# An antibody against cysteine dioxygenase, side chain by side chain

Let's begin with a tyrosine. It sits on a strand of cysteine dioxygenase from Lachnellula, among hydrophobic neighbours, and offers a binder both a ring to lean on and a hydroxyl to hydrogen-bond with.

Here is the target: MKSYTSDPAHWSRFAHIDPSKQYTRNLVYSVPGVFNLLLLVWNPGKESPVHDHADAHCLMKIMKGSLVESRFAIPSRPGEQGPLLQTARKEFGSDQVTYMADVLGLHAISNPHPTEHAMSLHLYTPPNAALRGCNVYDMRNGEVRHVRQDMYDSVGGRVGM

And here is our starting antibody Fv: VH: QVQLQQPGAELVKPGASVKLSCKASGYTSFISTMNWVKQRPGQGLEWIGNILVTFGGANYNEKFKRKATLTVDTSSSTAYMQLSSLTSDDSAVYYCVRWVYLEEFKSYWGQGTLVTVSA VL: DIVMTQAAPSVSVTPGESVSISCRSSKSVLTELGFTELYWFLQRPGQSPQLLIYRASNRASGVPDRFSGSGSGTAFTLRISRVEAEDVGVYYCLQASVLPWTFGAGTKLELK

Co-folded model of the target and the binder:
């Protein structure tokens, strides 16, 4: 993820804020069946659930602010092994990149800043979550549920799609 | 600017396999695909599949899914296509084609490798 | 699979005059992001294909302005004005909106 992708002027038209949510998911670019590129805008103090990636690769780059990634082992018996086992926790600042896939486990992302938004660029390939959804996990007991990921807060910069 | 280098020719026997290389030089953006295209003598172009060069995830035209295997070696900037169980129908020129997506679309073509399958 | 049809296998043109080459798709090639994923390539004799037009109407860098692309939906046209000897070759359209990506059968341009 090179210098072109680091310039905020290239991404500002995609960066929509919705205070009623933890974060927005903005579809920036897509080559159908090959990859999706999303911009996520994280409201202050908000977070994602602990989730998998539907057998896909995810590359995340911080575009603005800082985000914390917490990683967890996938439970072999969801809901029967108690709290999820945290395997890593790391803060990423602007221009830093992290990679995730299901072979590496689960993760949750949070914006710890009390007043500032954060932004991250996400490359998903193949775009399985958009077609099949993904699994989210309860951190305290490891129970799993399936969620849809085929809705975006904007598409190509257009809201209300 | 990207340049793609392919060997000029490969002579192989029916039933064997061949692994075609495509070495990239020059700068590309992180979002690019290496595509492979077949052209039999005097005929048109067929898309075989592509591979996202960062991750090695491949997509195949169903017609070629059991014939071709696409891989990348990022350390050498080289993409590969292995063709298996060769028959005379596989005799063709095979192009590698780099597509670069963000900003201005770019399409860079290798010179092609002529594969000849002969008893 | 989307079928790409170039109805004319060849066209003949007098040097200096204009010619149009048609391509039709069996389905729309418009993507969710609003791109028309239709591409034109020229393959001169003995050479690799060369990109002329991307996304239906955008001229690739270094391509002379006498080449232009138009069309939408399922019908597309490549226009070549003031045809020169270097324009001889086979012209292919390609759709890249849905996997597998598919080419037209090609249209050969010949000089009279």
């Amino acid at each position: 993820m090179k210098s072109y992708t680091s310039d905020p002027a290239h991404w500002s038209r995609f960066a929509h804020i919705d205070p009623s949510k933890q974060y927005t998911r903005n579809l920036v670019y897509s080559v159908p069946g090959v990859f999706n590129l999303l911009l996520l805008v994280w409201n202050p103090g908000k977070e994602s659930p602990v989730h998998d990636h539907a057998d896909a690769h995810c590359l995340m780059k911080i575009m603005k602010g800082s985000l914390v990634e917490s990683r967890f082992a996938i439970p072999s018996r969801p809901g029967e092994q108690g709290p999820l086992l945290q395997t890593a926790r790391k803060e990423f600042g602007s221009d830093q990149v992290t990679y995730m896939a299901d072979v590496l486990g689960l993760h949750a992302i949070s914006n710890p800043h009390p007043t500032e938004h954060a932004m991250s660029l996400h490359l998903y390939t193949p775009p399985n979550a958009a077609l099949r959804g993904c699994n989210v996990y309860d951190m305290r007991n490891g129970e799993v549920r399936h969620v849809r990921q085929d809705m975006y807060d904007s598409v190509g910069g257009r809201v209300g799609m | 600017q990207v340049q793609l280098q392919q060997p000029g020719a490969e002579l192989v026997k029916p039933g064997a396999s061949v692994k075609l290389s495509c070495k990239a030089s020059g700068y590309t953006s992180f979002i690019s695909t290496m595509n492979w295209v077949k052209q039999r003598p005097g005929q048109g172009l067929e898309w075989i599949g592509n591979i996202l060069v960062t991750f090695g995830g491949a997509n195949y035209n169903e017609k070629f899914k059991r014939k071709a295997t696409l891989t990348v070696d990022t350390s050498s900037s080289t993409a590969y296509m292995q063709l298996s169980s060769l028959t005379s129908d596989d005799s063709a020129v095979y192009y590698c084609v780099r597509w670069v997506y963000l900003e201005e679309f770019k399409s860079y073509w290798g010179q092609g490798t002529l594969v000849t399958v002969s008893a | 699979d989307i079928v790409m049809t170039q109805a004319a296998p060849s066209v003949s043109v007098t040097p200096g005059e204009s010619v149009s080459i048609s391509c039709r798709s069996s389905k729309s090639v418009l993507t969710e992001l609003g791109f028309t994923e239709l591409y034109w390539f020229l393959q001169r004799p003995g050479q690799s294909p060369q990109l002329l037009i991307y996304r239906a109407s955008n001229r690739a860098s270094g391509v002379p302005d006498r080449f232009s692309g138009s069309g939408s939906g399922t019908a597309f046209t490549l226009r070549i004005s003031r045809v020169e000897a270097e324009d001889v070759g086979v012209y292919y359209c390609l759709q890249a909106s849905v996997l597998p990506w598919t080419f037209g059968a090609g249209t050969k341009l010949e000089l009279k």

Every structure and binding change we will discuss is computed, and none is measured. HC and LC mark the antibody's heavy and light chains, numbered sequentially along each, and unmarked residues belong to the target. Our tyrosine is Y29, met at the start by HC Y101 and LC R55. A script picks the swaps, and we compare each variant with the running best.

## The light-chain edge

We first swap LC E32R in CDR-L1 and LC S97A in CDR-L3. The glutamate has no lasting contact, and the serine grazes P32.

This variant looks like a better binder in the prediction, so both swaps stay. The arginine hydrogen-bonds to the D150 backbone and rests against Y152, the alanine still grazes P32, and LC T31 settles against that proline. Arginine's reach may explain the gain, though the swaps are not tested separately.

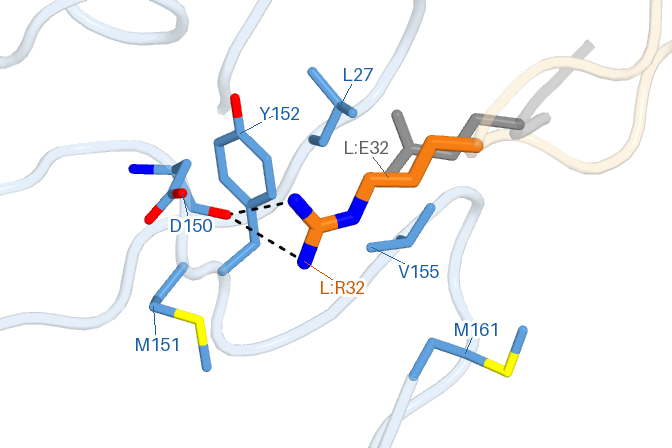
LC E32R near D150 and Y152, with the old side chain gray, the new one orange and target residues blue. Dashes in these pictures mark polar contacts in a single prediction; some don't hold up in repeat predictions, and the text doesn't count them.

## The hydrophobic strands and the tyrosine

Now take HC N50S, L52R and F55D in CDR-H2. The asparagine brushes V34, the leucine meets T125, and the phenylalanine lies against H57, L59, Y99, L123 and T125.

The modelled binder falls far short of the running best. It has no reliable placement, but putting charges on a largely hydrophobic surface is a plausible cost.

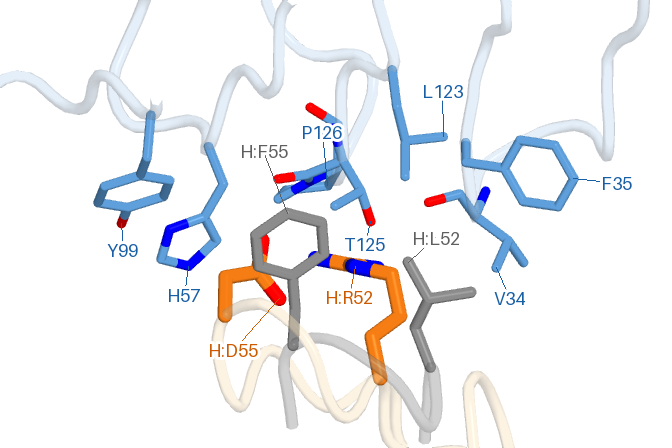
HC F55D and L52R, overlaid on the earlier pose near Y99, L123 and T125.

Next come HC F30Y and L102T with LC T31Y and R55V. HC F30 touches M1 and Y4, while HC L102 touches Y4, Y29 and L37. LC T31 meets P32, and LC R55 hydrogen-bonds to Y29.

These swaps make a far poorer predicted binder, with no trustworthy pose. Valine cannot keep that hydrogen bond and threonine is shorter than leucine, so I suspect a looser hold on Y29.

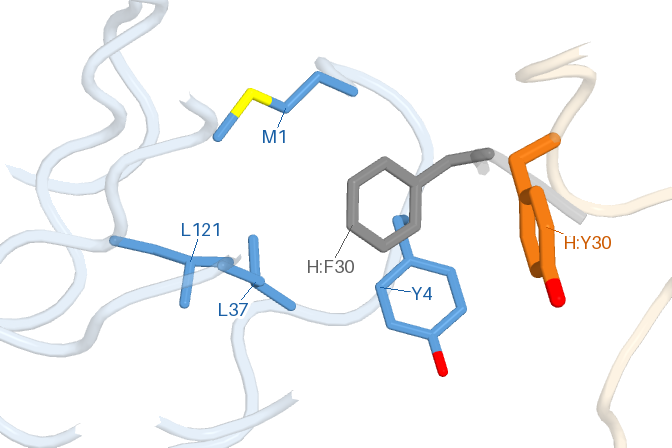
HC F30Y, overlaid on the earlier pose near M1 and Y4.

We then combine HC F30Y and Y101W with LC R55L and A96Y. HC F30 and LC R55 start as before, HC Y101 lies against Y29, V31 and F35, and LC A96 skims P32.

The computed association weakens sharply, and the complex is too uncertain to read. Larger rings may crowd the interface, and leucine offers Y29 no hydrogen bond.

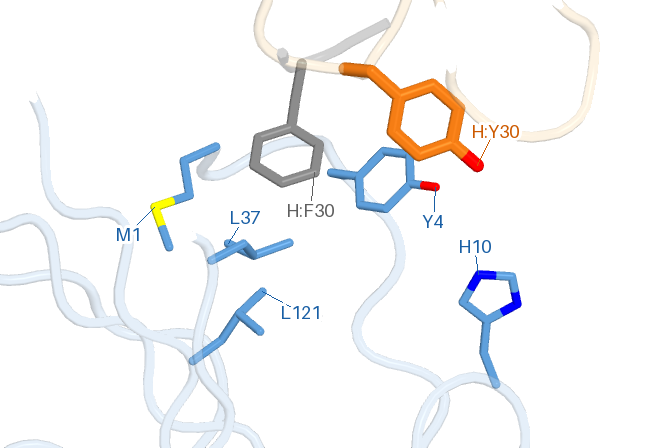
HC F30Y, overlaid on the earlier pose near M1, Y4 and L37.

Consider HC Y101F with LC R32Y, L33I and R55G. We have met the tyrosine and both arginines, and LC L33 touches L27, Y29, S30 and V155.

The set impairs predicted binding. HC F101 keeps the tyrosine's partners, but LC Y32 trades D150 and Y152 for L27 and V155, and LC I33 loses S30. LC G55 lets go of Y29, although LC E37 gains a hydrogen bond there. Losing the arginines' contacts may be the larger cost.

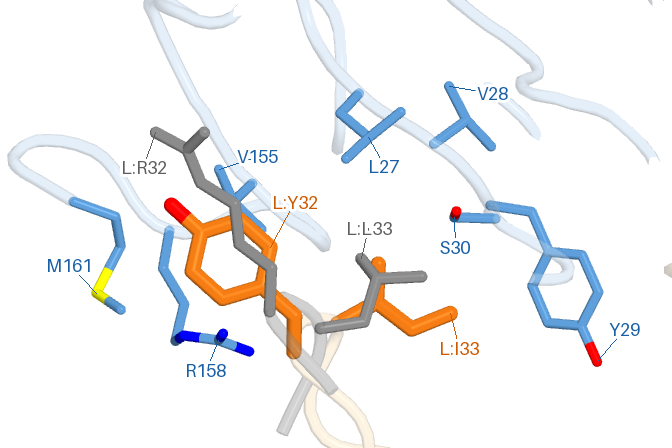
LC L33I and R32Y near L27, Y29 and V155.

What about HC L102Q with LC T31E, L33I and F35L? HC L102 spans Y4, Y29 and L37, LC T31 meets P32, and both LC L33 and LC F35 touch Y29.

The model suggests lower affinity. LC I33 and LC L35 still reach Y29, and new backbone hydrogen bonds form with R158 and Y4. But LC E31 only skims S30 and P32, and HC Q102 holds nothing steadily, which suggests that this spot prefers a hydrophobe.

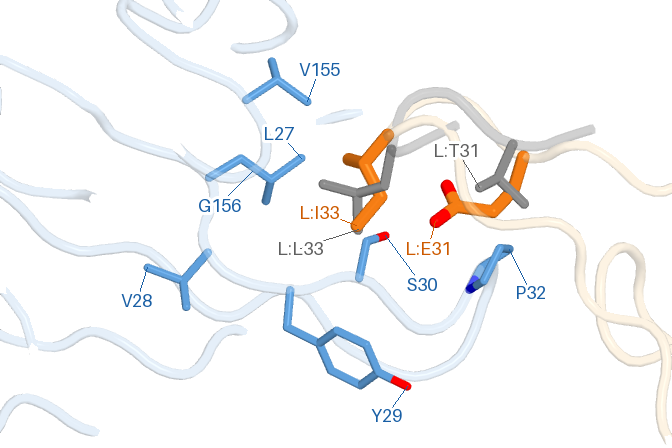
LC L33I and T31E near Y29, S30 and P32.

Now we try HC I31L and L102N with LC W101Y. The isoleucine touches F35 and L37, the leucine again spans Y4, Y29 and L37, and the tryptophan covers V31.

This looks like a worse binder in the model. HC L31 shifts to Y4, F35 and L123, LC Y101 merely brushes V31 and P32, and HC N102 has no lasting partner. Again, a polar amide seems a poor substitute for that leucine.

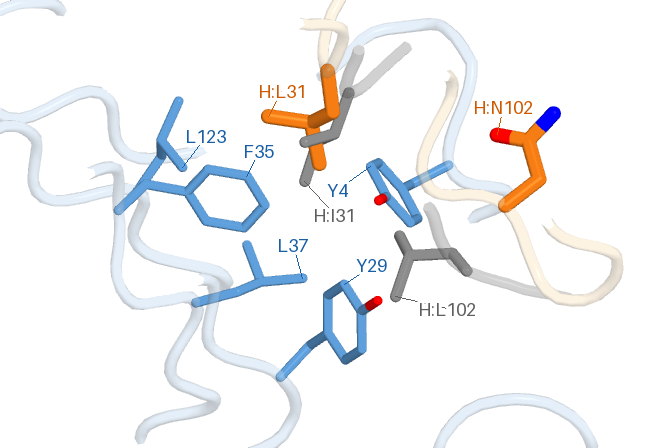
HC I31L and L102N near Y4, F35 and L37.

Take HC L52Q, F55M and Y101S. The leucine meets T125, the phenylalanine covers the patch around Y99, and the tyrosine covers Y29, V31 and F35.

The binder is predicted to underperform the running best by a wide margin, and its position is unresolved. Removing both rings and making the leucine polar probably sacrifices too much packing.

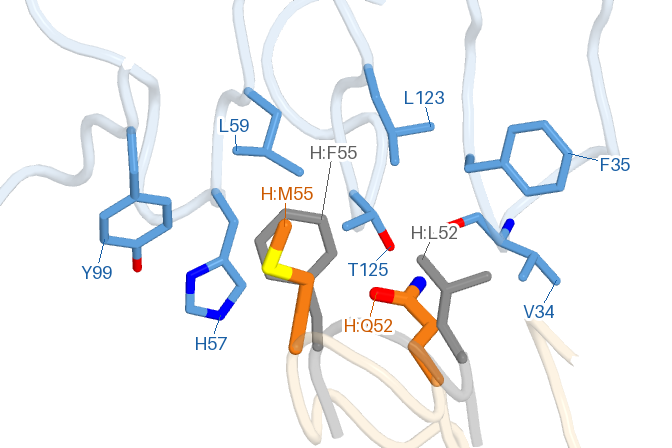
HC F55M and L52Q, overlaid on the earlier pose near Y99 and T125.

## The target's N-terminus and nearby loops

Here are HC S29A, F30Y and E103A with LC L99M. The serine has no steady partner, the phenylalanine meets M1 and Y4, the glutamate grazes Y4 and H10, and the leucine touches G33 and V34.

We get a poorer predicted binder. HC A29 brushes S3, HC Y30 loses M1, HC A103 is out of contact, and LC M99 only skims P32 and V34. Small packing losses may be adding up.

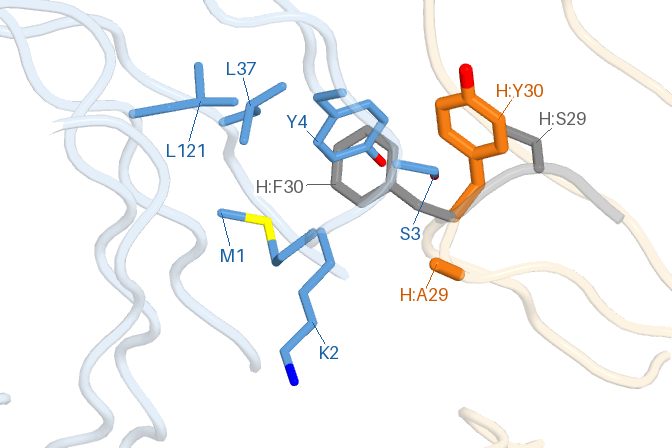
HC F30Y and S29A near M1, S3 and Y4.

Next are HC F30W, Y101D and E103Y, replacing the ring beside M1 and Y4, the ring over Y29, V31 and F35, and the glutamate grazing Y4 and H10.

The modelled association weakens greatly, with no dependable pose. I would suspect the aspartate, which puts a charge where a ring covered hydrophobic side chains.

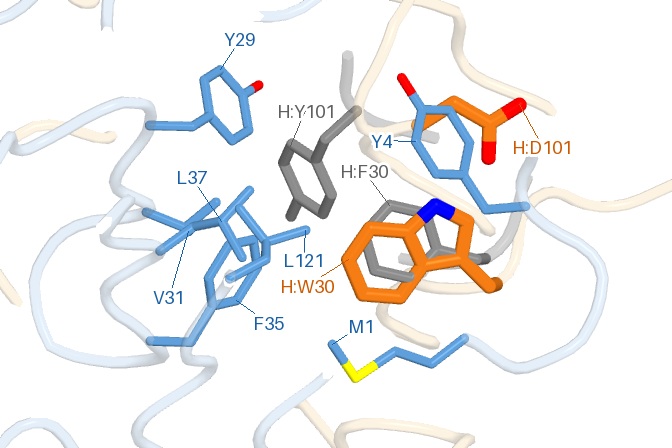
HC F30W and Y101D near Y4, Y29 and F35.

Now consider HC T54I with LC R32V, L33K and A97L. The threonine has no steady contact, the arginine reaches D150 and Y152, the leucine lies along L27, Y29, S30 and V155, and the alanine grazes P32.

These severely impair predicted binding, and the model cannot settle on a complex. Valine lacks arginine's reach and lysine brings charge to a hydrophobic contact, so either could contribute.

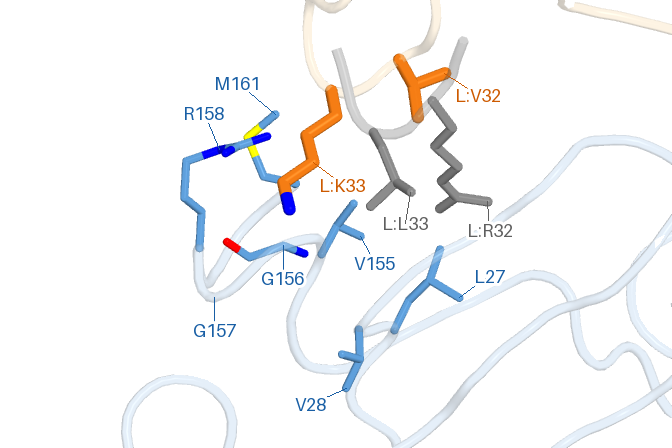
LC L33K and R32V, overlaid on the earlier pose near L27 and V155.

## The heavy-chain loops and their light-chain neighbours

We turn to HC S29N and F55L with LC T36S. Only the phenylalanine has steady contacts, running from H57 and L59 to Y99, L123 and T125.

The model suggests higher affinity, and all three swaps carry forward. HC L55 keeps Y99, L123 and T125, HC N29 brushes S3, and LC S36 stays out of contact. Elsewhere, HC L52 gains F35, LC R32 gains L27, and LC R55 nestles against Y29. Perhaps a compact hydrophobe lets its neighbours seat better, but no single swap can claim the gain.

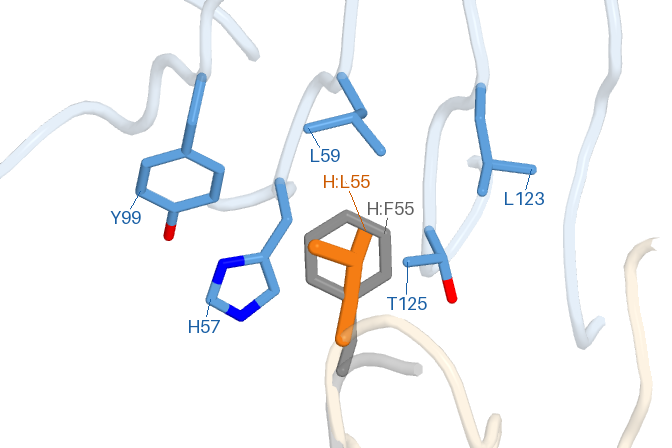
HC F55L near Y99, L123 and T125.

Take HC I31V, L52I, Y101H and E103D. The isoleucine meets F35 and L37, the leucine F35 and T125, and the tyrosine Y29, V31 and F35. The glutamate grazes H10.

This looks like a far worse predicted binder, without a credible pose. The swaps seem mild, but three alter residues touching F35, where shape may matter closely.

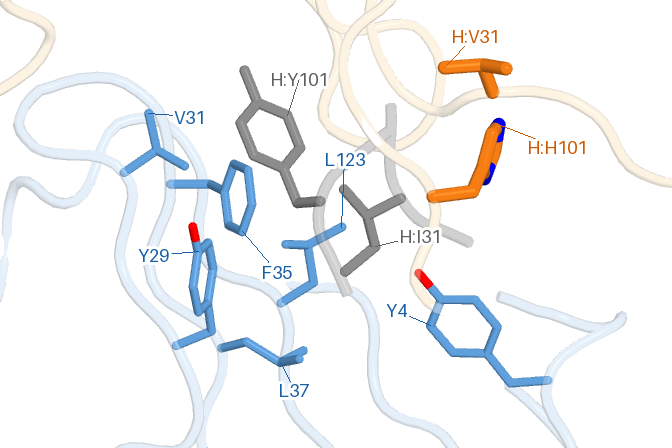
HC Y101H and I31V, overlaid on the earlier pose near Y29, F35 and L37.

Next we have HC L52Q and L55G with LC T31M. The leucines together cover F35, Y99, L123 and T125, while the threonine now only skims P32.

In the calculation, this binder trails the running best by far and cannot be placed reliably. A polar amide and a missing side chain would likely leave that hydrophobic patch poorly covered.

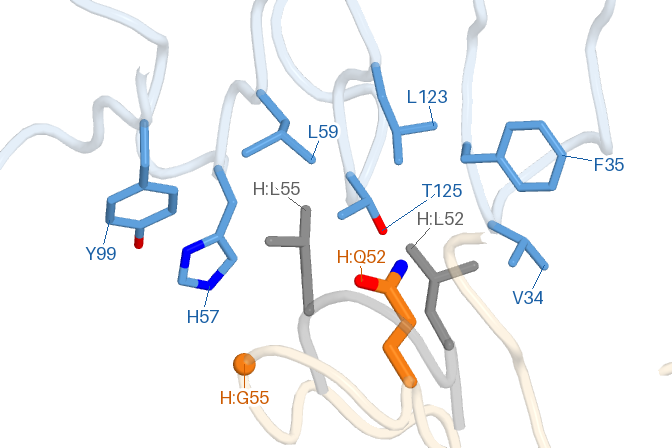
HC L52Q and L55G, overlaid on the earlier pose near F35, Y99 and T125.

Now try HC T28Q, T54V and E104P with LC A97G. HC T28 and HC E104 have no steady partners, HC T54 brushes M1 and L59, and LC A97 brushes P32.

Together they make a better predicted binder, which becomes the running best. HC Q28 forms a backbone hydrogen bond with S3, and HC V54 rests on L59, plausibly helped by exchanging a hydroxyl for a methyl. LC E37 hydrogen-bonds to Y29, while contacts from LC L33 to S30 and LC W101 to V31 drop away. The proline touches nothing steadily and the glycine still grazes P32, so contacts do not explain their part.

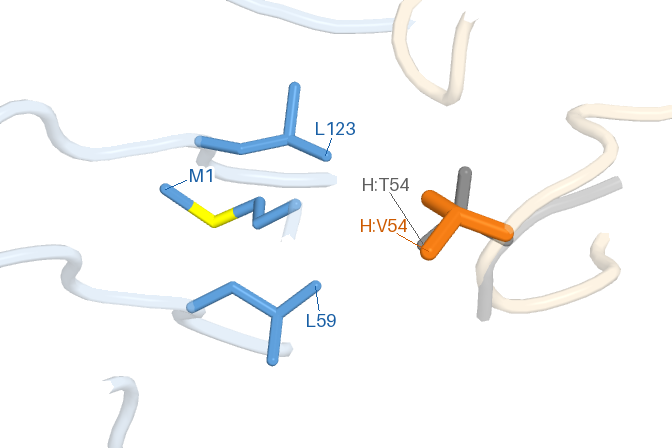
HC T54V near M1, L59 and L123.

Consider HC F30M and N59L with LC R55Y. The phenylalanine touches M1, the asparagine skims G33 and V34, and the arginine both leans on and hydrogen-bonds to Y29.

The computed association weakens greatly. LC Y55 keeps both interactions and HC L59 gains V34, but HC M30 loses M1. LC E37 also loses Y29, LC R32 loses L27, and LC L99 loses V34. With other light-chain contacts returning, these changes do not fully explain so large a drop.

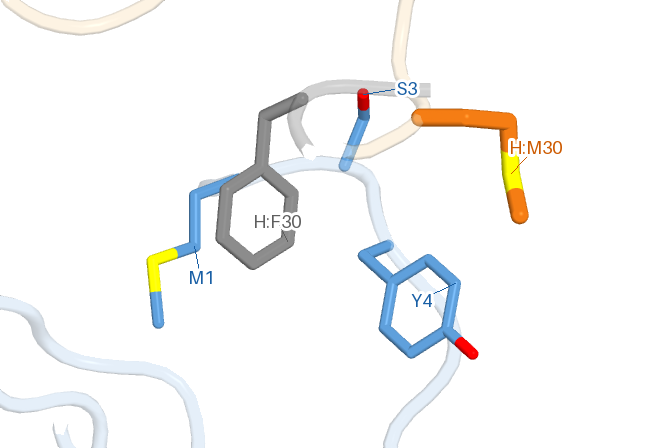
HC F30M near M1, S3 and Y4.

## What the site asks for

The overall best carries HC T28Q, S29N, T54V, F55L and E104P with LC E32R, T36S and S97G. It is predicted to bind far better than the start, with a confidently modelled interface.

Its sequence is: VH: QVQLQQPGAELVKPGASVKLSCKASGYQNFISTMNWVKQRPGQGLEWIGNILVVLGGANYNEKFKRKATLTVDTSSSTAYMQLSSLTSDDSAVYYCVRWVYLEPFKSYWGQGTLVTVSA VL: DIVMTQAAPSVSVTPGESVSISCRSSKSVLTRLGFSELYWFLQRPGQSPQLLIYRASNRASGVPDRFSGSGSGTAFTLRISRVEAEDVGVYYCLQAGVLPWTFGAGTKLELK

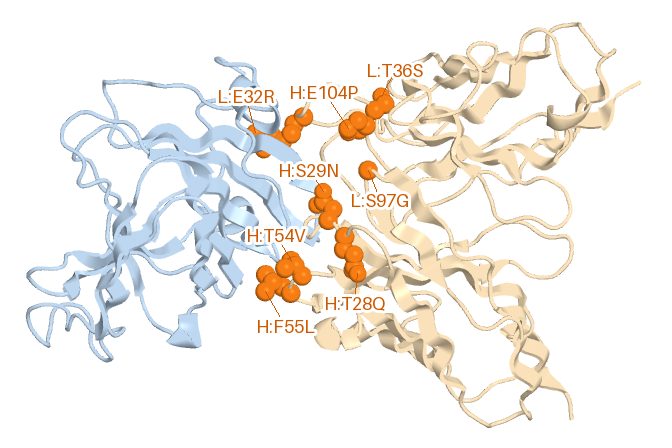
The final complex, with the target pale blue, the binder pale orange and side chains that differ from the start as orange spheres.

The predictions favor surrounding Y29. HC Y101 supplies a ring, HC L102, LC L33 and LC F35 add hydrophobic packing, and LC R55 and LC E37 provide hydrogen bonds. Across F35, L37, L59, Y99, L123 and T125, they favor aliphatic side chains: HC I31, L52, V54 and L55. At the edges, they favor HC F30 against M1, HC Q28 beside S3, LC L99 against V34, and the long LC R32 reaching L27 and Y152.

Because swaps always come in groups, these preferences are inferences. Still, the predictions argue against polar or charged replacements at HC 52, 55, 101 and 102, and against stripping the side chain from HC 55. Every variant that replaces HC F30, HC Y101, HC L102, LC L33 or LC R55 scores as a weaker predicted binder, so those are the residues to preserve.